# Varying a nanobody against a bacterial DUF507 protein

The target was a bacterial protein containing a DUF507 domain. The nanobody was modelled against a mostly helical site, interrupted by a short loop, where hydrophobic side chains lay among charged ones.

Target sequence: MRLNSGQIEDIANRVVRGLAKRGFFDVENADETEALLRQVIAEELRVEDRLNDEVRELMREHMDRIRRADVEYHEMFKVIKARLATEREIIL

Starting nanobody: QLQLVESGGGLVQAGGSMRLSCAASRNVQFDLVGWHRQAPGKQRELVAKILFEGISYADSVKGRFTISRDNTKNTVYLQMNSLKVEDTAVYYCAALDLVKMKEYWGQGTQVTVSS

Predicted structure:
Amino acid sequence: MRLNSGQIEDIANRVVRGLAKRGFFDVENADETEALLRQVIAEELRVEDRLNDEVRELMREHMDRIRRADVEYHEMFKVIKARLATEREIIL
Amino acid sequence: QLQLVESGGGLVQAGGSMRLSCAASRNVQFDLVGWHRQAPGKQRELVAKILFEGISYADSVKGRFTISRDNTKNTVYLQMNSLKVEDTAVYYCAALDLVKMKEYWGQGTQVTVSS
């Protein structure tokens, strides 16, 4: 299940609060650091979301050939995604 | 462009063993690779296929044949044990490139099982 914006906010908040509590940075800068972390997490998840959509479209475009391969959809999806990620140097 | 070259075929007595190799011109760990065979006067049939960790076999060869892949050598193997005269055929390696949806075939290697 993909993370929604509320879950990203919660994770970023918990990380920033934890680090501030341990003295790694000033509480006054916590909101700004949380916003940056939230943005970085969201950007990384968008890359994977775009990749997932591309794999789905590729499979949809070639439905007949995929059916003849007699391989489970989720297995083929995973393999195509892994190949594209490897070719594009995307870390998943 | 993917090139496939089969090797390892020949003459073997029934009950014997033989290993076929399919050398690919690139890594095929993300391709659907299969061994097919065609006996004289018969239609070509799928014998075994491998996609990443997924493997399947035709009923006629289950328990006797094993497909495997060595990604460091870009090679797919077919280990054939307990060979029968009915296994006599030209064996072809084929690969489906799942991104391009394009199929590539080798030239085939003859396997002859004598009684």

Residues are numbered sequentially along each chain, not by an antibody scheme. Each candidate was made from, and compared with, the working design, meaning the best so far. All structures and effects here were predicted by computer, and none was checked by experiment.

## F30V

In the binder's CDR1, F30 rested against target residues V79, A82, R83 and T86. Replacing it with valine was predicted to be severely damaging. No reliable binding arrangement emerged, perhaps because valine was too short to cover that stretch of helix.

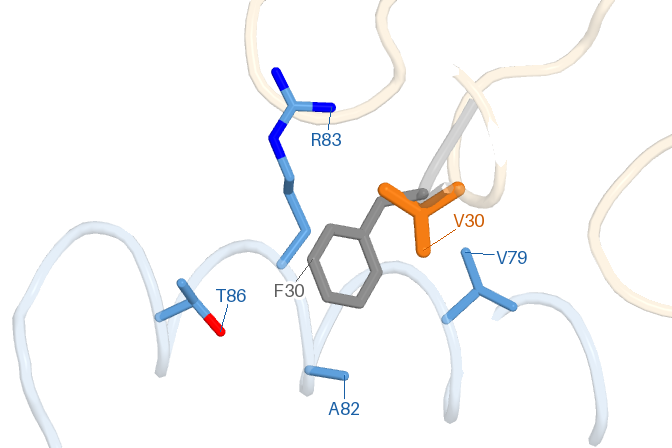
F30V beside target V79, A82, R83 and T86, with the old side chain gray, the new one orange and target residues blue. Each close-up shows one of several predicted models, with close polar atoms joined by dashes; a bond that most other predictions lack is treated as absent in the text.

## F30L

Leucine took the place of the same ring on the same helix. This too was predicted to be highly damaging, leaving the complex uncertain. Hydrophobicity alone seemed insufficient, suggesting a need for a broad aromatic face.

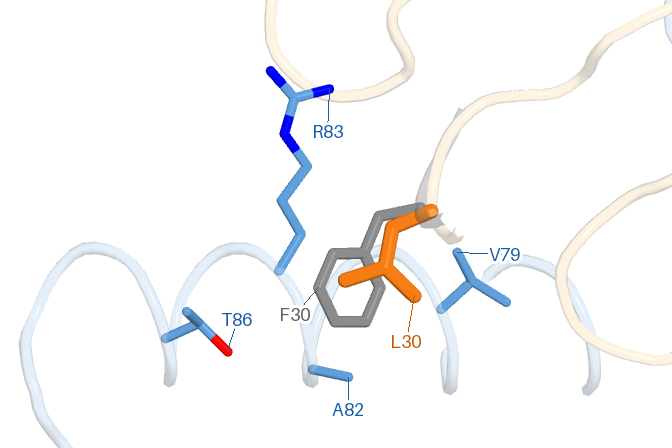
F30L with target V79, A82, R83 and T86.

## L51V/L98Y

This candidate changed binder L51 in CDR2, which touched target V71 and V79, and L98 in CDR3, which touched target M76 and I80. The prediction was severe damage, with no dependable placement of the nanobody. Valine may have left a gap or tyrosine crowded its neighbours, but their effects could not be separated.

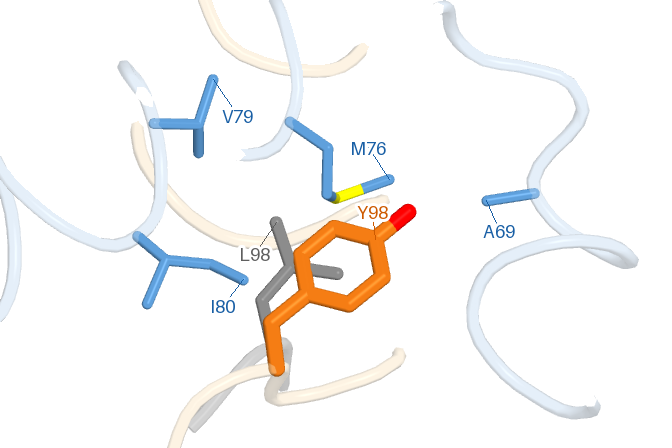
L98Y among target A69, M76, V79 and I80.

## M101D

Aspartate replaced binder M101, a CDR3 residue lying against target H62, R65 and I66. The replacement was predicted to be damaging and gave no trustworthy structure. A short, charged group was probably a poor substitute for methionine's flexible nonpolar chain, even near an arginine.

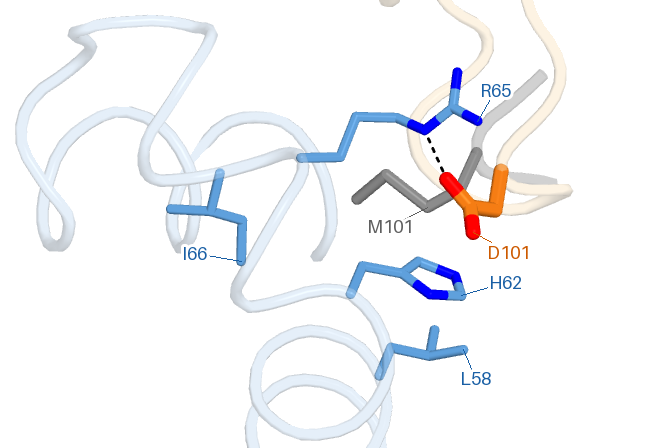
M101D with target L58, H62, R65 and I66.

## F30Y/I55T

Binder F30, on the target helix from V79 to T86, became tyrosine, while I55 in CDR2, with no consistent target contact, became threonine. The pair was predicted to be tolerated, with essentially no change, and was not kept. Y30 preserved the contacts with V79, A82 and R83 and hydrogen-bonded to T86, although binder F52 lost its hold on V79. This fitted an aromatic preference at position 30.

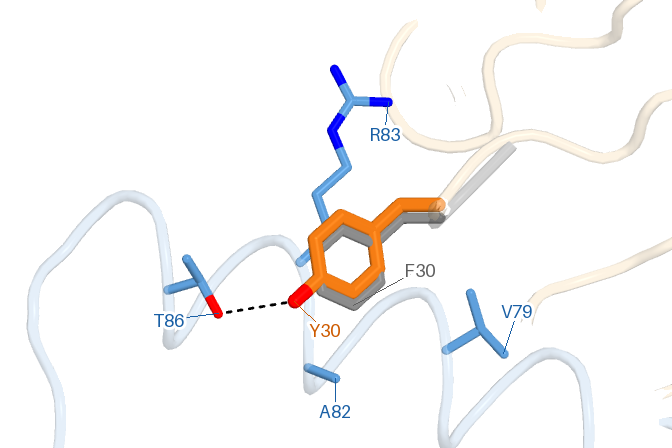
F30Y beside target V79, A82, R83 and T86.

## F30W/D97W

Tryptophan replaced both the binder's helix-facing F30 and its CDR3 residue D97, which had formed a salt bridge with target R83. Together they were predicted to be very damaging. No convincing complex resulted; the lost charge pair or crowding around R83 could have been responsible.

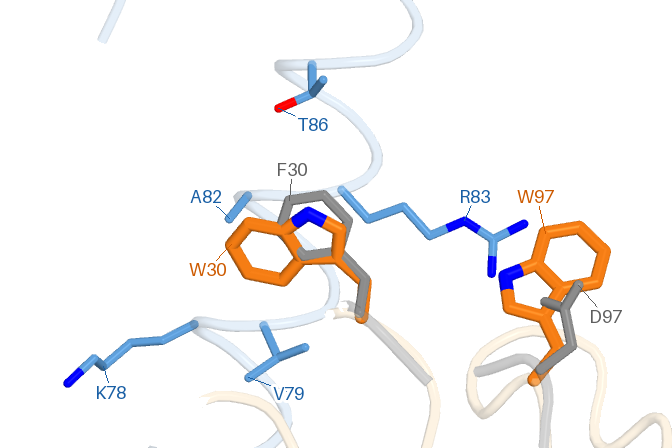
F30W/D97W laid onto the earlier design's pose, with target K78, V79, A82, R83 and T86.

## G54S

Binder G54 in CDR2 had no lasting contact with the target. Serine there was predicted to be advantageous, and it joined the working design. S54 only grazed target E75. A small polar group may have suited that acidic edge, but so faint a contact hardly explained the gain.

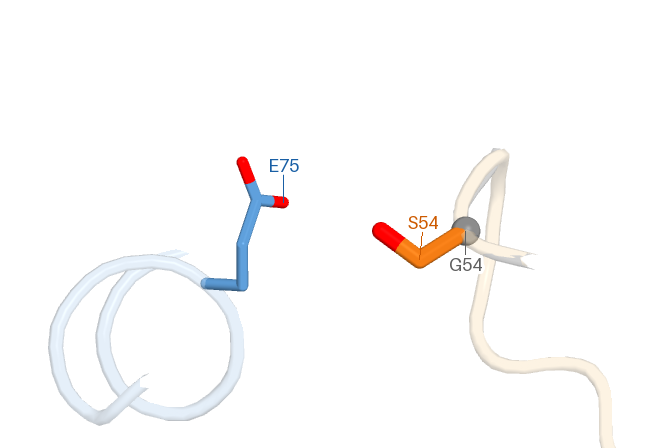
G54S near target E75.

## L51F/E103Y

Aromatic rings replaced binder L51, seated against target V71 and V79, and E103 in CDR3, which now only brushed target R65. Heavy damage was predicted, and the binding geometry was unresolved. Phenylalanine may have been too bulky, or the negative charge near R65 may have mattered.

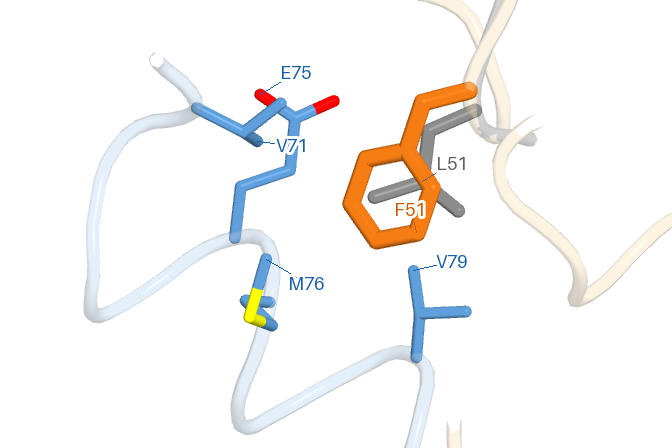
L51F among target V71, E75, M76 and V79.

## F30W/F52W

Binder F30, then touching target V79, A82 and R83, and F52 in CDR2, skimming V79, both became tryptophan. This combination was predicted to be advantageous and was carried forward.

W30 covered A82, R83 and T86, while W52 settled onto V79. Binder R26 also no longer sat near the similarly positive target R83. Broader packing and less repulsion might both have helped, though neither replacement could be credited alone. The result pointed to D97W as the likelier problem in F30W/D97W.

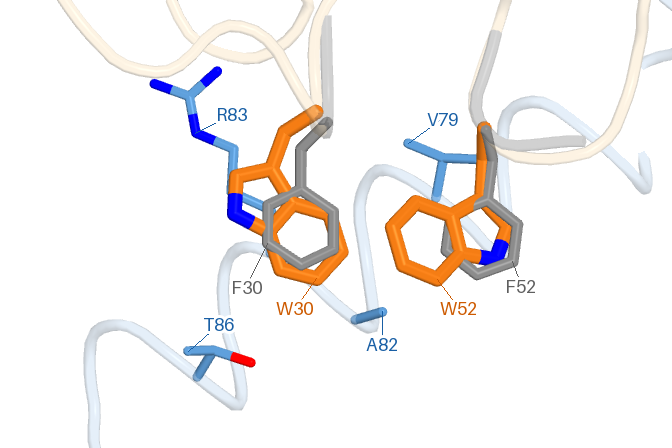
F30W/F52W with target V79, A82, R83 and T86.

## W30Y/L98Y

Tyrosines replaced binder W30, against target A82, R83 and T86, and binder L98, against target M76 and I80. The pair was predicted to be severely damaging, with no credible docking. Tyrosine had been tolerated earlier at position 30, so suspicion fell on L98Y, although it was never tried alone.

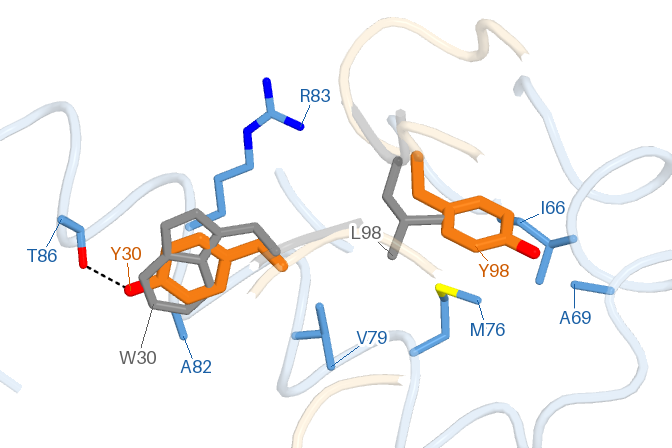
W30Y/L98Y with target I66, A69, M76, V79, A82, R83 and T86.

## L51N

Binder L51, still against target V71 and V79, became the similarly sized but polar asparagine. The predicted effect was strongly damaging. N51 hydrogen-bonded to the backbone of target A69, but binder L32 lost V71, and binder W30 shifted from target A82 and T86 toward V79. The hydrogen bond apparently could not repay the lost hydrophobic packing.

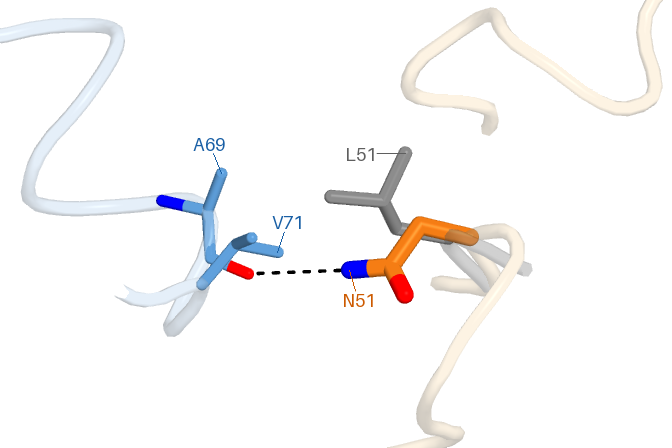
L51N near target A69 and V71, with the old binder laid onto the new pose.

## W52G/E103D

Binder W52, resting on target V79, became glycine, and E103, lightly touching target R65, became aspartate. Predicted to be advantageous, the pair entered the working design.

D103 formed a salt bridge with R65, while G52 just brushed target E75 and V79. Binder W30 traded target T86 for V79, and binder L51 reached target M76, although binder R26 returned near R83. A better-placed charge, room for neighbours to settle, or both could have explained the gain.

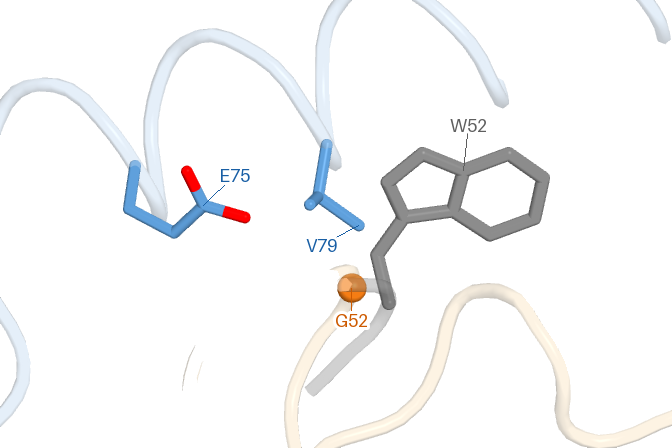
W52G beside target E75 and V79.

## G52A/D97G

Alanine replaced binder G52, at the fringe of target E75 and V79, and glycine replaced D97, the salt-bridge partner of target R83. This was predicted to be damaging. A52 remained peripheral and G97 made no stable contact. Binder D31 also lost its bridge to R83, and binder E53 its backbone hydrogen bond to E75. Leaving R83 without acidic partners was a plausible cause.

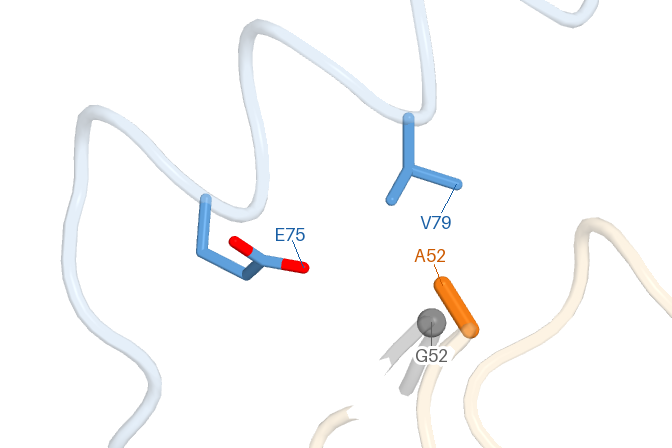
G52A beside target E75 and V79.

## L32W

In CDR1, binder L32 nestled against target A69 and V71. Tryptophan here was predicted to be highly damaging. W32 touched A69 and hydrogen-bonded to its backbone, but lost V71. Binder K49 also lost its salt bridge to target D70 and its hydrogen bonds to the A69 and D70 backbone, suggesting that the large ring disrupted the fit around the loop.

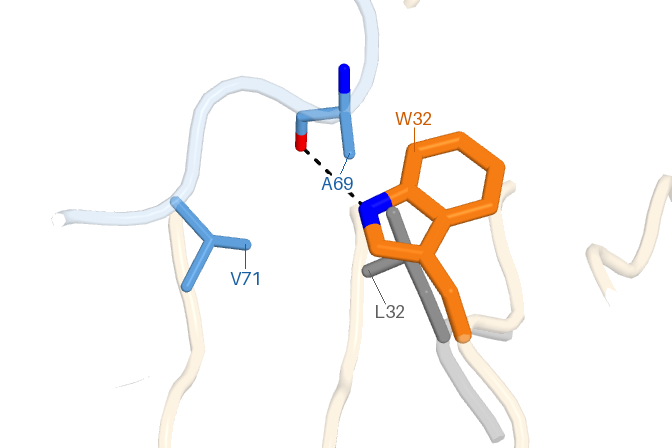
L32W with target A69 and V71.

## L32M/D97Y

Binder L32, against target A69 and V71, became methionine, while D97, paired with target R83, became tyrosine. Severe damage was again predicted. M32 retained only A69, and Y97 lay against R83 and target E87, hydrogen-bonding to the latter. Binder K49 lost its bridge to target D70, and binder L96 left target R65. The new contacts seemingly could not offset these losses.

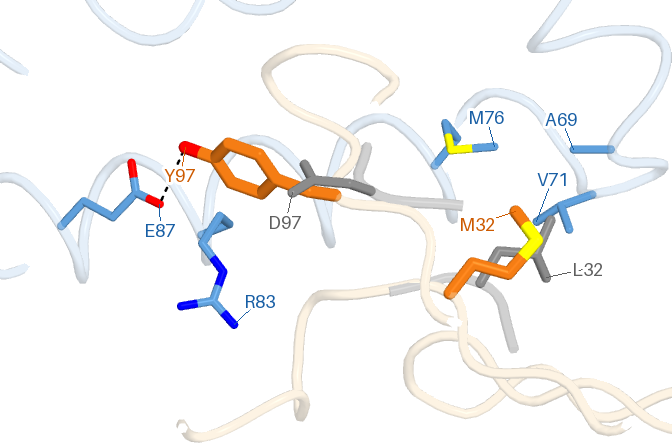
L32M/D97Y with target A69, V71, M76, R83 and E87.

## L96N

Binder L96 in CDR3 leaned on target R65. Its replacement by asparagine was predicted to be damaging. N96 scarcely reached R65, although binder M101 gained packing and a backbone hydrogen bond there. Leucine probably better matched the nonpolar stem of the arginine.

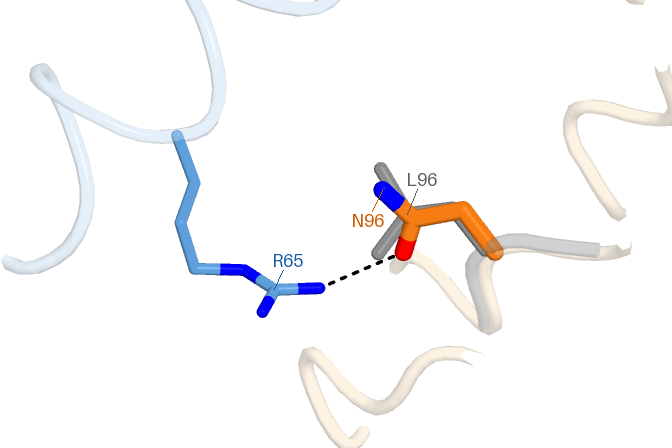
L96N beside target R65.

## G52Y

Tyrosine replaced binder G52, which had faint contact with target E75 and V79. It was predicted to be tolerated, making no clear difference, so glycine stayed. Y52 only skimmed V79. Binder L98 gained contact with V79, while binder L51 lost target M76 and binder E53 and S54 lost E75. The ring appeared to rearrange contacts without net benefit.

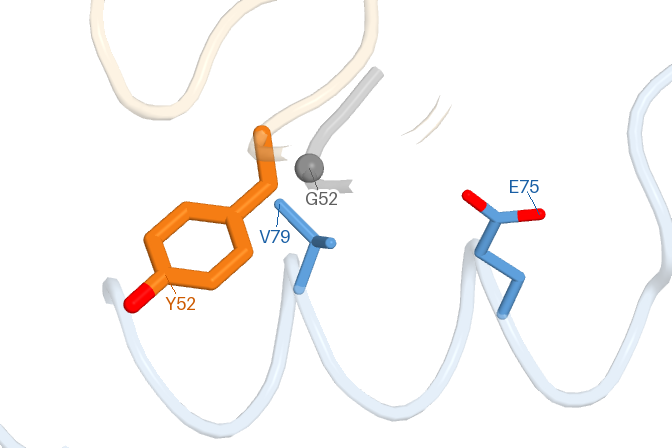
G52Y beside target E75 and V79.

## L51R

Arginine replaced binder L51, by now surrounded by target V71, M76 and V79. The replacement was predicted to be severely damaging, and no reliable complex emerged. A long, charged side chain was probably ill suited to this hydrophobic patch.

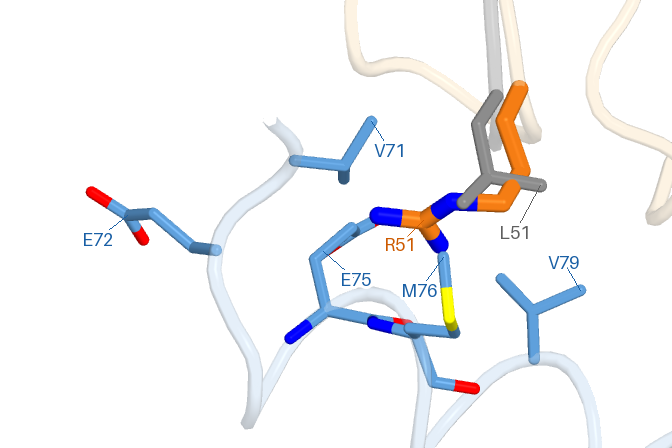
L51R laid onto the earlier design's pose, with target V71, E72, E75, M76 and V79.

## F30W/F52G/G54S/E103D

The best design overall came from the W52G/E103D candidate and differed from the start by F30W/F52G/G54S/E103D. It was predicted to be far better than the starting nanobody, with moderate confidence in its modelled interface.

Final sequence: QLQLVESGGGLVQAGGSMRLSCAASRNVQWDLVGWHRQAPGKQRELVAKILGESISYADSVKGRFTISRDNTKNTVYLQMNSLKVEDTAVYYCAALDLVKMKDYWGQGTQVTVSS

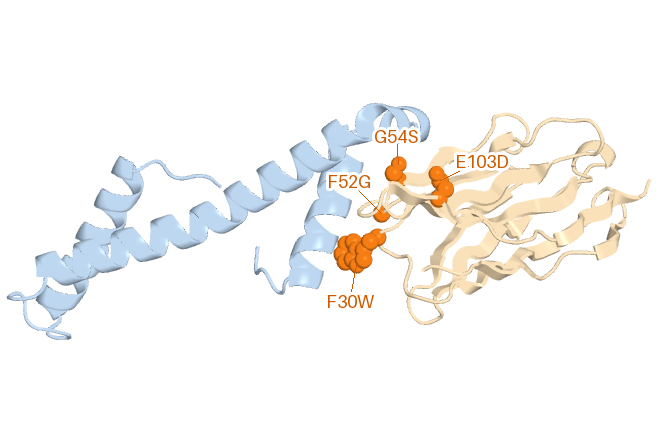
The whole final complex, with the target pale blue, the binder pale orange and side chains that differ from the start as orange spheres.

## What this target wanted from a binder

The predictions favored an aromatic side chain at binder position 30, against the target helix around A82 and R83. They favored leucines at binder positions 32, 51 and probably 98 for the hydrophobic surface formed by target A69, V71, M76, V79 and I80. Nonpolar binder L96 and M101 suited the region around target H62, R65 and I66.

Around that packing, the preferred model paired opposite charges: binder D31 and D97 with target R83, binder K49 with target D70, and binder D103 with target R65. The evidence for D97 and D103 came only from combined replacements, and D31 and K49 were never varied. Serine was favored over glycine at binder position 54, while position 52 accepted either glycine or an aromatic ring.

The predictions argued against aliphatic replacements at binder position 30, polar or charged ones at 51, 96 and 101, extra bulk at 32 and probably 98, and combinations that removed the acid at 97.